Designing a minibinder against Pseudomonas CheV

The surface this binder covers on CheV, a chemotaxis protein from Pseudomonas, is built from a loop containing proline and glycine, strands bearing valines and charged side chains, and the edge of a helix. The binder is a helical protein of 66 residues. Every structure and every verdict on binding here is computed rather than measured.

The target, possibly a single domain of CheV: MKQNLLIFSLGAHERFAVDVSNTKEIVPLGDLNQIPGSSALVLGVARVRDAVIPVVDTQGILFNKPSIQKPLMAIVLDLEEPIALAVSAVSHVHKFDHELHAHDVGKGAYVELVIQDDQGLIQKLRAKNLFSRITQARTPLQEHAA

The starting binder: SEEEVVEELKKVYEYIERGEEEEAVKKLREIMEKFSDRELNLLRVIAKILGGNEKWKKVLDRLPIQ

Here is the predicted structure of the unmutated complex.
């Protein structure tokens, strides 16, 4: 099985991916004000064409700590529940053979699987779970209460 | 504009922080009557995001935002 993945980074060496089929567009991220009383993981909202989309702190969700660097780009996803991922840089689309290159060590709420290429590892995200994180206001303590 | 909706929501949140739920509901109703359907799409997105804040939820649930 082959997948077209959009590759991006969050300000460090780690590489992440989402399905291109779920990507509506990629835009520069402007300054956003946080909505009063919202989670710190929500950077704000933006109008993209005819929809209003929440812009989330992707690094903050994945690493459970506030981002220090200001993200520069947003990846607008076209899911049942739309979301824009704030990221540091977007690389390109790359085709992966999921059955040959994927490692089943991926885990957790936000990483679907880990893919190996000749540059190292890529973490494919469970995009729908990023939306659930910001709407349900789950506490990080439940993820660490083992 | 969506920016104006956000500024007005700050006023609603000031009432919420002071424990003035009835004034918050009244202000939020004024927002729903003042702004266009396009601007109110922002409010619907915000309501989903704010569902985890108990004080916001109490106010939002009293209005037909969805």

Each variant is built on, and compared with, the best design so far, called the reference. Mutations are always in the binder.

Q: How is predicted binding affected by Y13F, R38L, K48N and N53H together?

A: Very negatively, and the model cannot place the variant with confidence. In the reference, binder Tyr13 in helix 1 rests on target Pro36 and Gly37, and the loop residue Asn53 hydrogen-bonds to that glycine's backbone. In binder helix 3, Arg38 contacts target Arg47, and Lys48 forms a salt bridge with target Glu81. All of these binder residues change at once, so none can be singled out.

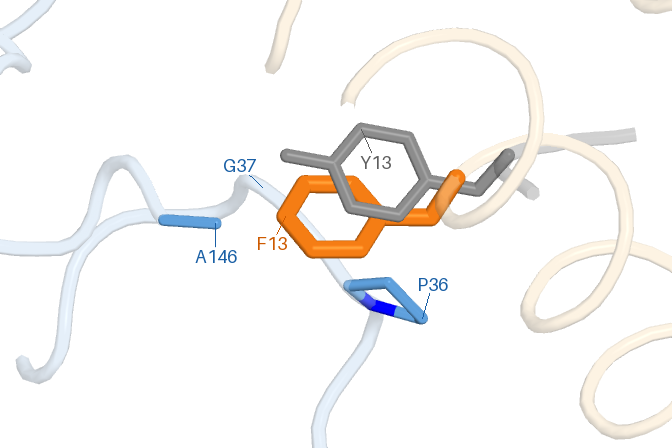
Y13F near target Pro36 and Gly37, with the old side chain in gray, the new one in orange and target residues in blue. In every panel, a dashed line is a polar contact in that particular model; the text goes by what most predictions agree on, which may be fewer bonds.

Q: Does predicted binding get worse or better with K48Y?

A: Most likely neither. The tyrosine gives up the salt bridge but lies against target Pro54, Glu81 and Phe131 and hydrogen-bonds to the backbone of Pro82. Elsewhere, binder Lys10, Asn53 and Trp56 lose contacts with the target's Pro36–Gly37 loop. Gains and losses may cancel, and Lys48 stays.

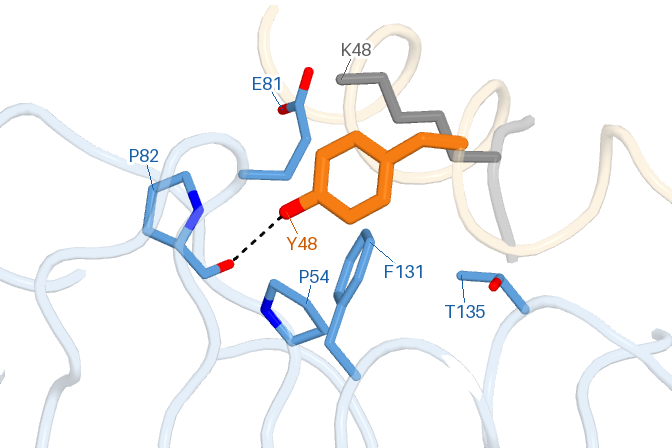
K48Y with target Pro54, Glu81, Pro82 and Phe131.

Q: Would the R38D variant outcompete the reference for the target?

A: Plausibly not; they are predicted to be evenly matched. Binder Arg38 leans on target Arg47 and hydrogen-bonds to its backbone, at the price of bringing like charges together. Aspartate removes that repulsion but finds no lasting contact, and binder Val45 slips off target Val52. The mutation is not kept.

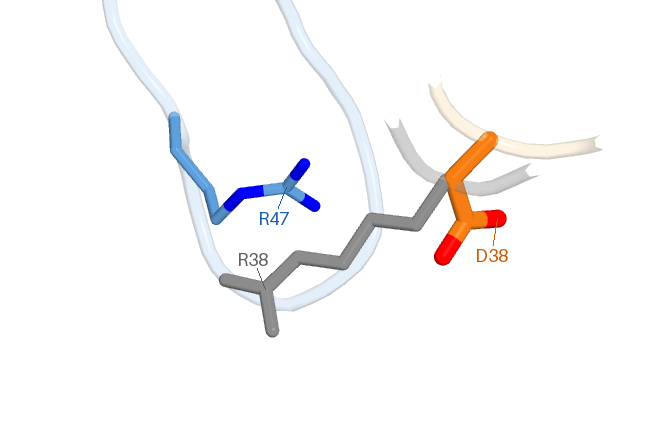
R38D beside target Arg47.

Q: What do Y13A and R38I do to predicted binding?

A: Very little. Binder Ala13 only grazes target Pro36, and Ile38 only grazes target Arg47. Binder Lys10 loses Pro36, while Trp56 trades its backbone hydrogen bond and its contact with target Gly37 for packing against that proline. Neither original side chain seems indispensable, but the reference stands.

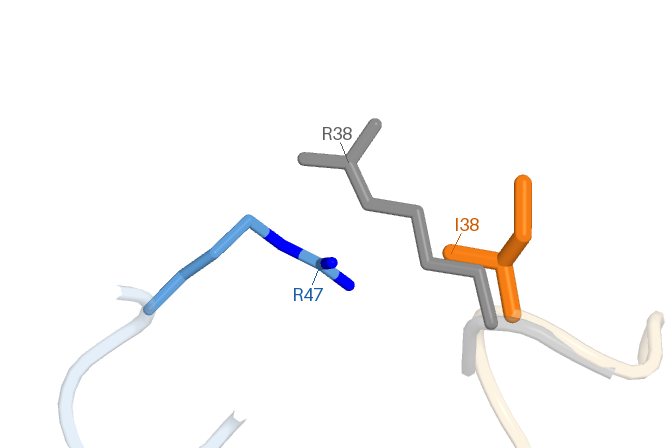
R38I beside target Arg47.

Q: Is binding expected to get worse or better with R38S?

A: Again, most likely neither. The small serine makes no stable contact, and binder Val45 leaves target Val52. In exchange, binder Glu2 settles against Val52 and Lys48 against target Glu81. As with aspartate, the arginine's contacts may be worth about what its repulsion costs. It remains in place.

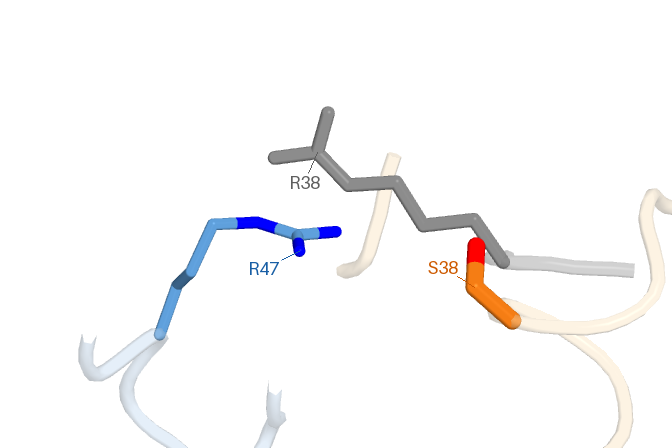
R38S beside target Arg47.

Q: Would a variant with Y13I and E39K outcompete the reference?

A: No, it is predicted to lose badly, with no reliable pose. Isoleucine replaces the binder ring on target Pro36 and Gly37, and E39K reverses a charge in helix 3 that had no lasting target contact. Since alanine was tolerated at position 13, losing the ring is an unlikely explanation by itself. The contacts leave the cause open.

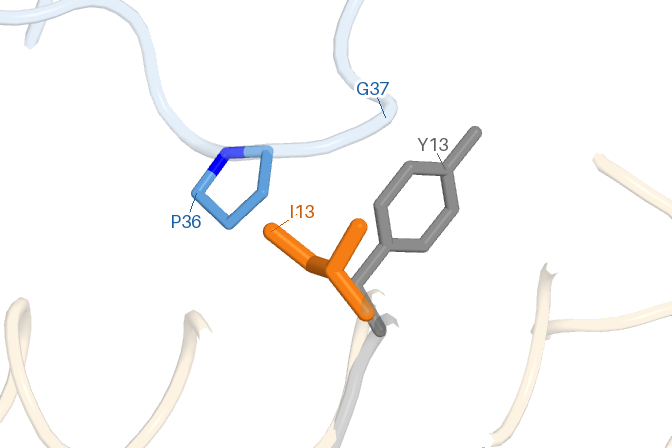
Y13I near target Pro36 and Gly37, with the variant laid onto the reference's pose.

Q: How is predicted binding affected by Y13N and S36N?

A: Positively, and this variant becomes the reference. Binder Asn13 keeps contact with target Pro36 but not Gly37, while binder loop position 36 has no steady target contact before or after. Binder Ile46 gains packing against target Val45, and Trp56 loses its hold on the target loop. These shifts do not clearly explain the gain, and neither mutation can be credited alone.

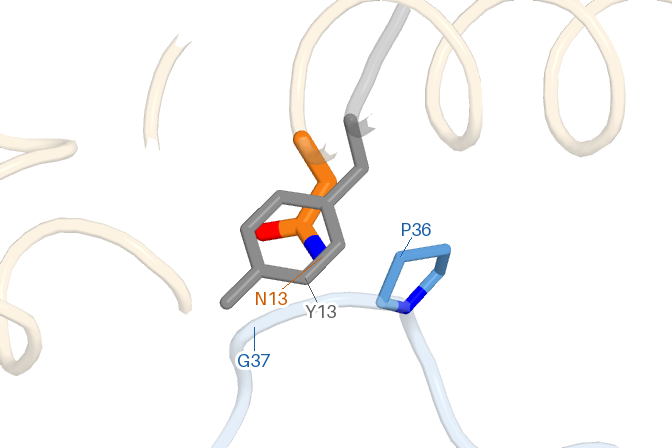
Y13N with target Pro36 and Gly37.

Q: Does modelled binding get worse or better with R38Y and L50F?

A: Worse, most likely, so both are dropped. In this reference, binder Arg38 also forms a salt bridge with target Asp50. Tyrosine lies against target Arg47 and Val52 but cannot supply that charge. In helix 3, binder Phe50 covers target Ile35, Gly37 and Ser38, just as leucine did. Binder Val6, Leu9 and Asn41 gain contacts, yet Glu2 loses its salt bridge to target Arg47 and Ile46 leaves target Val45. The bulkier rings may be shifting the binder on its site.

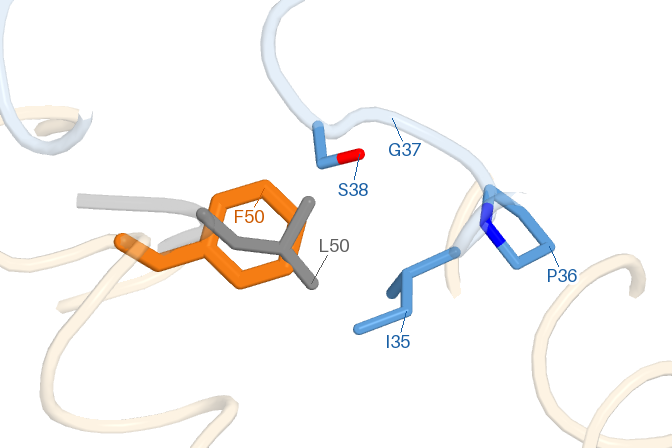
L50F with target Ile35, Pro36, Gly37 and Ser38.

Q: Would the V45L variant outcompete the reference?

A: Yes, the prediction is that it would, and it takes over as the reference. Binder Val45 in helix 3 touched target Val52, whereas the longer leucine reaches target Pro54, Pro82 and Phe131. Filling this hydrophobic patch probably accounts for the gain. Other contacts adjust too: binder Glu3 forms a salt bridge with target Arg47, and Arg38 swaps its backbone hydrogen bond from Arg47 to target Asp50.

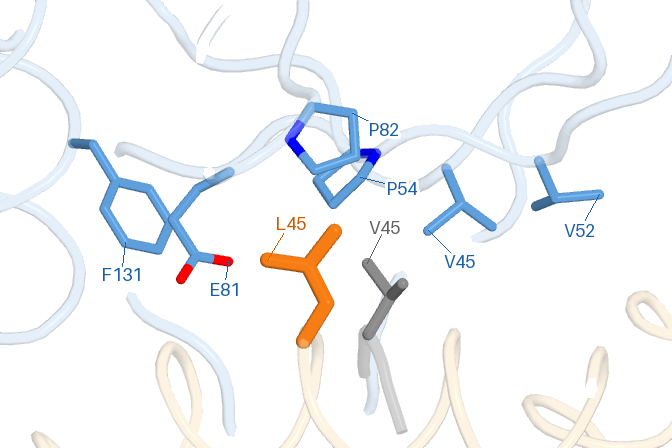
V45L with target Val52, Pro54, Pro82 and Phe131.

Q: How do E3W, L9K, L42N and I49F affect predicted binding?

A: Very negatively, leaving no trustworthy pose. In binder helix 1, E3W removes the new salt bridge and L9K puts a charge at the fringe of target Pro36. In helix 3, L42N turns the contact with target Val52 polar, and I49F puts a ring where isoleucine met target Pro54 and Ile134. Any of these could hurt, and none is kept.

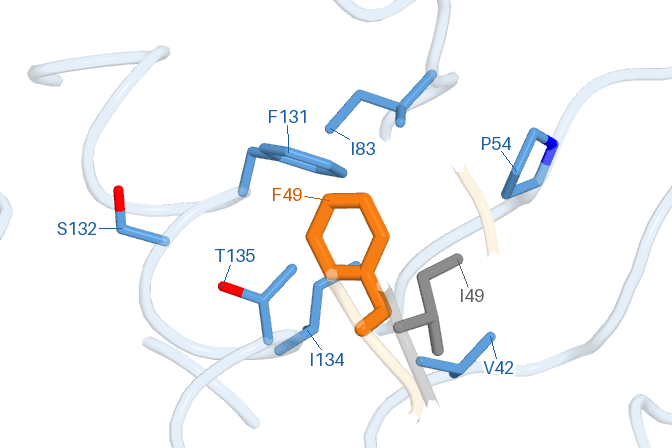
I49F near target Val42, Pro54, Phe131 and Ile134, with the variant laid onto the reference's pose.

Q: Does predicted binding get worse or better with N13Q, L45V, G52I and N53D?

A: Much worse, most likely, and the reference holds. Binder Gln13 still touches target Pro36, and Ile52, at the end of helix 3, presses on target Ile134, Thr135 and Gln136, around a spot glycine only brushed. But binder Val45 retains just target Pro54, Lys48 leaves target Phe131, and Asp53 loses the hydrogen bond to target Gly37. Undoing V45L probably contributes, though the other mutations may share the blame.

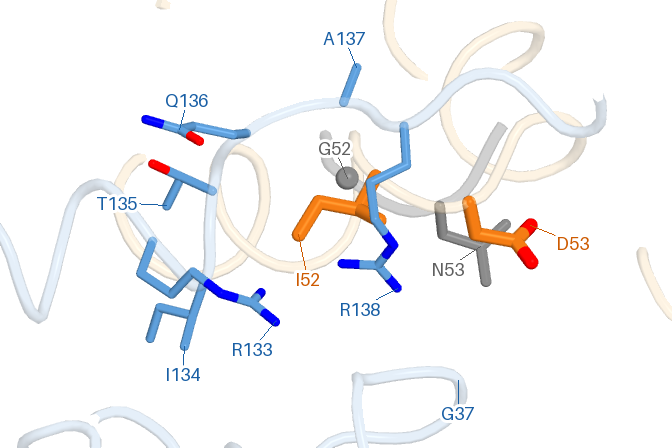
G52I and N53D with target Gly37, Ile134, Thr135 and Gln136.

Q: Would a variant with L9F, R38E, K48R and L50Y outcompete the reference?

A: No, it is expected to lose by a wide margin, and its placement is uncertain. Larger side chains replace binder Leu9 beside target Pro36, Lys48 at target Glu81, and Leu50 against target Ile35, Gly37 and Ser38. R38E also brings a negative charge to a position near target Asp50. Crowding and repulsion are both possible, but cannot be separated here.

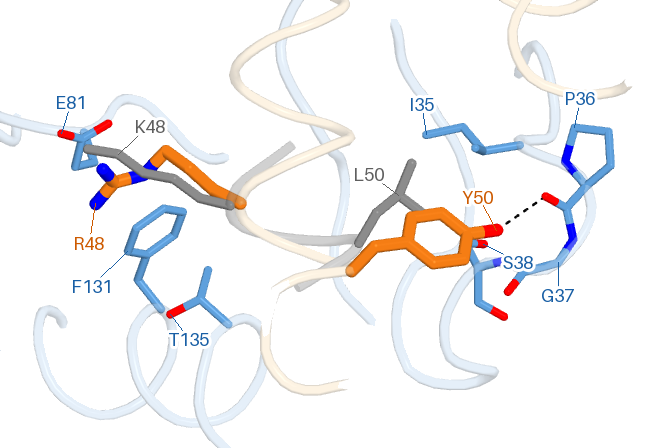
L50Y and K48R with target Ile35, Gly37, Ser38, Glu81 and Phe131.

Q: How is predicted binding affected by I49M?

A: Negatively, so isoleucine stays. Methionine keeps the contacts with target Pro54 and Ile134 and adds Val42, while binder Lys48 moves from target Phe131 to Thr135. Touching more of the target is evidently not enough. The compact, branched isoleucine may fit this hydrophobic spot better than a flexible chain does.

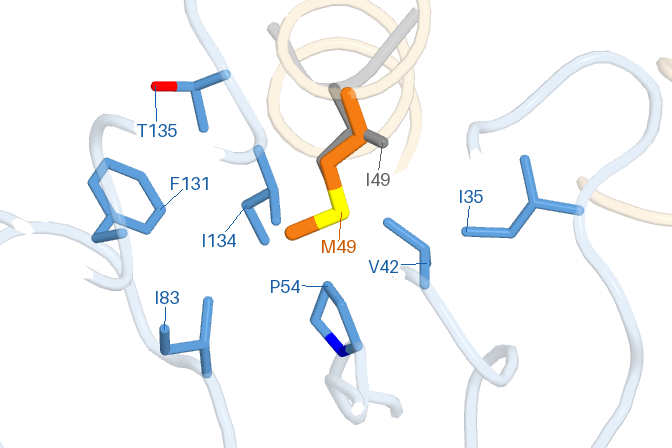
I49M with target Val42, Pro54, Phe131 and Ile134.

Q: Does computed binding get worse or better with Y15F?

A: Most likely neither. This position in binder helix 1 has no steady target contact with either ring, so the hydroxyl presumably matters little to the interface. The reference is unchanged.

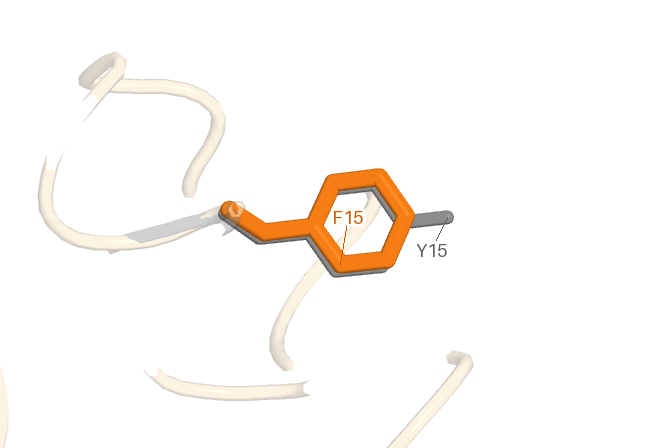
Y15F, with no target residue close enough to be drawn.

Q: Would the I49E variant outcompete the reference?

A: No, it is predicted to fall far behind, without a dependable pose. This mutation alone places a carboxylate where binder Ile49 sat against target Pro54 and Ile134. Burying a charge among nonpolar groups is costly, which probably explains the result and makes it more severe than with methionine.

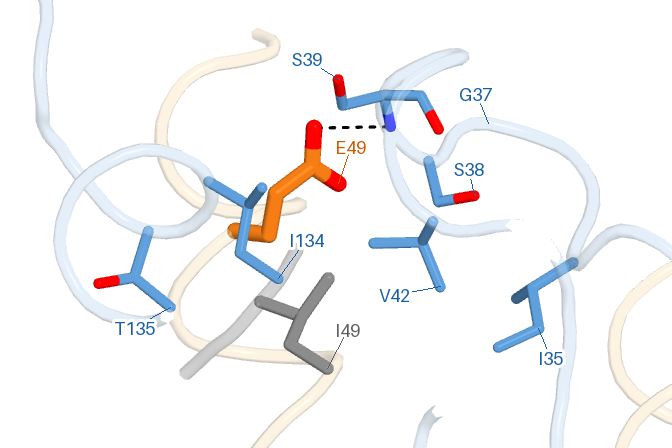
I49E with target Ile35, Val42 and Ile134.

Q: How is predicted binding affected by N13Y, E17K, A47S and G51A?

A: Positively, and all are carried forward. The restored binder Tyr13 covers target Gly37 as well as Pro36. Binder Lys17 in helix 1 and Ser47 in helix 3 make no steady target contact, like the residues they replace. Binder Ala51 brushes target Ala137, where glycine brushed Thr135, and may stiffen helix 3. Binder Val6 gains target Val45 and Glu7 hydrogen-bonds to target Asn33, while Lys48 shifts from target Phe131 to Thr135 and Leu50 loses Gly37. The credit belongs to the group, especially as an earlier gain came with tyrosine's removal.

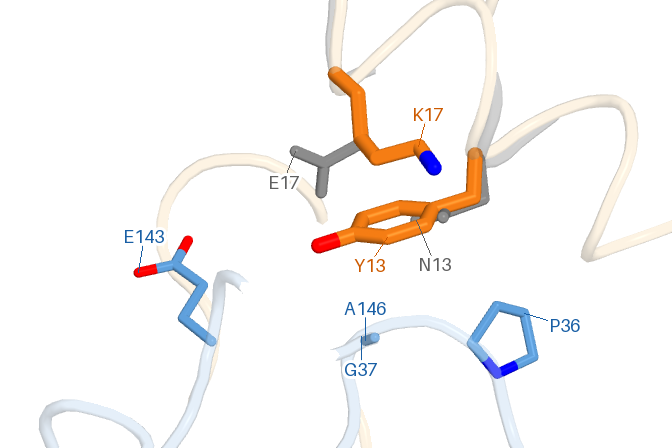
N13Y and E17K, with target Pro36 and Gly37 among the residues drawn.

That last variant is the best overall. It differs from the start by E17K, S36N, V45L, A47S and G51A, and it is predicted to bind far better, with a confidently modelled interface.

The final binder: SEEEVVEELKKVYEYIKRGEEEEAVKKLREIMEKFNDRELNLLRLISKILAGNEKWKKVLDRLPIQ

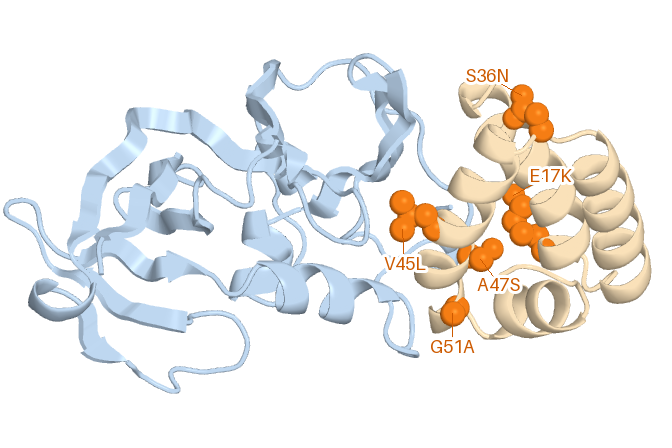
The final complex, with the target in pale blue, the binder in pale orange and the side chains that differ from the start as orange spheres.

For this target, the predictions favor a hydrophobic face on binder helix 3. The clearest evidence is for leucine at position 45, reaching target Pro54, Pro82 and Phe131, and isoleucine at 49, against target Val42, Pro54 and Ile134. Binder Leu42 on target Val52, and Ile46 and Leu50 on target Ile35, complete that face, though none was tested alone.

Around it, the favored design pairs binder Glu2 and Glu3 with target Arg47, and Lys48 with target Glu81, although tyrosine at 48 did about as well. Binder Glu7 and Lys10 hydrogen-bond to target Asn33, while Tyr13, Asn53 and Trp56 hold the target's Pro36–Gly37 loop through packing and backbone hydrogen bonds. Binder positions 13 and 38 accept several side chains, at least in the early references.

The predictions argue most directly against a charge at binder position 49, and less strongly against methionine there or shortening Leu45 to valine. Aromatic rings at 50 call for caution, since they appeared only in weaker variants, though always alongside other mutations.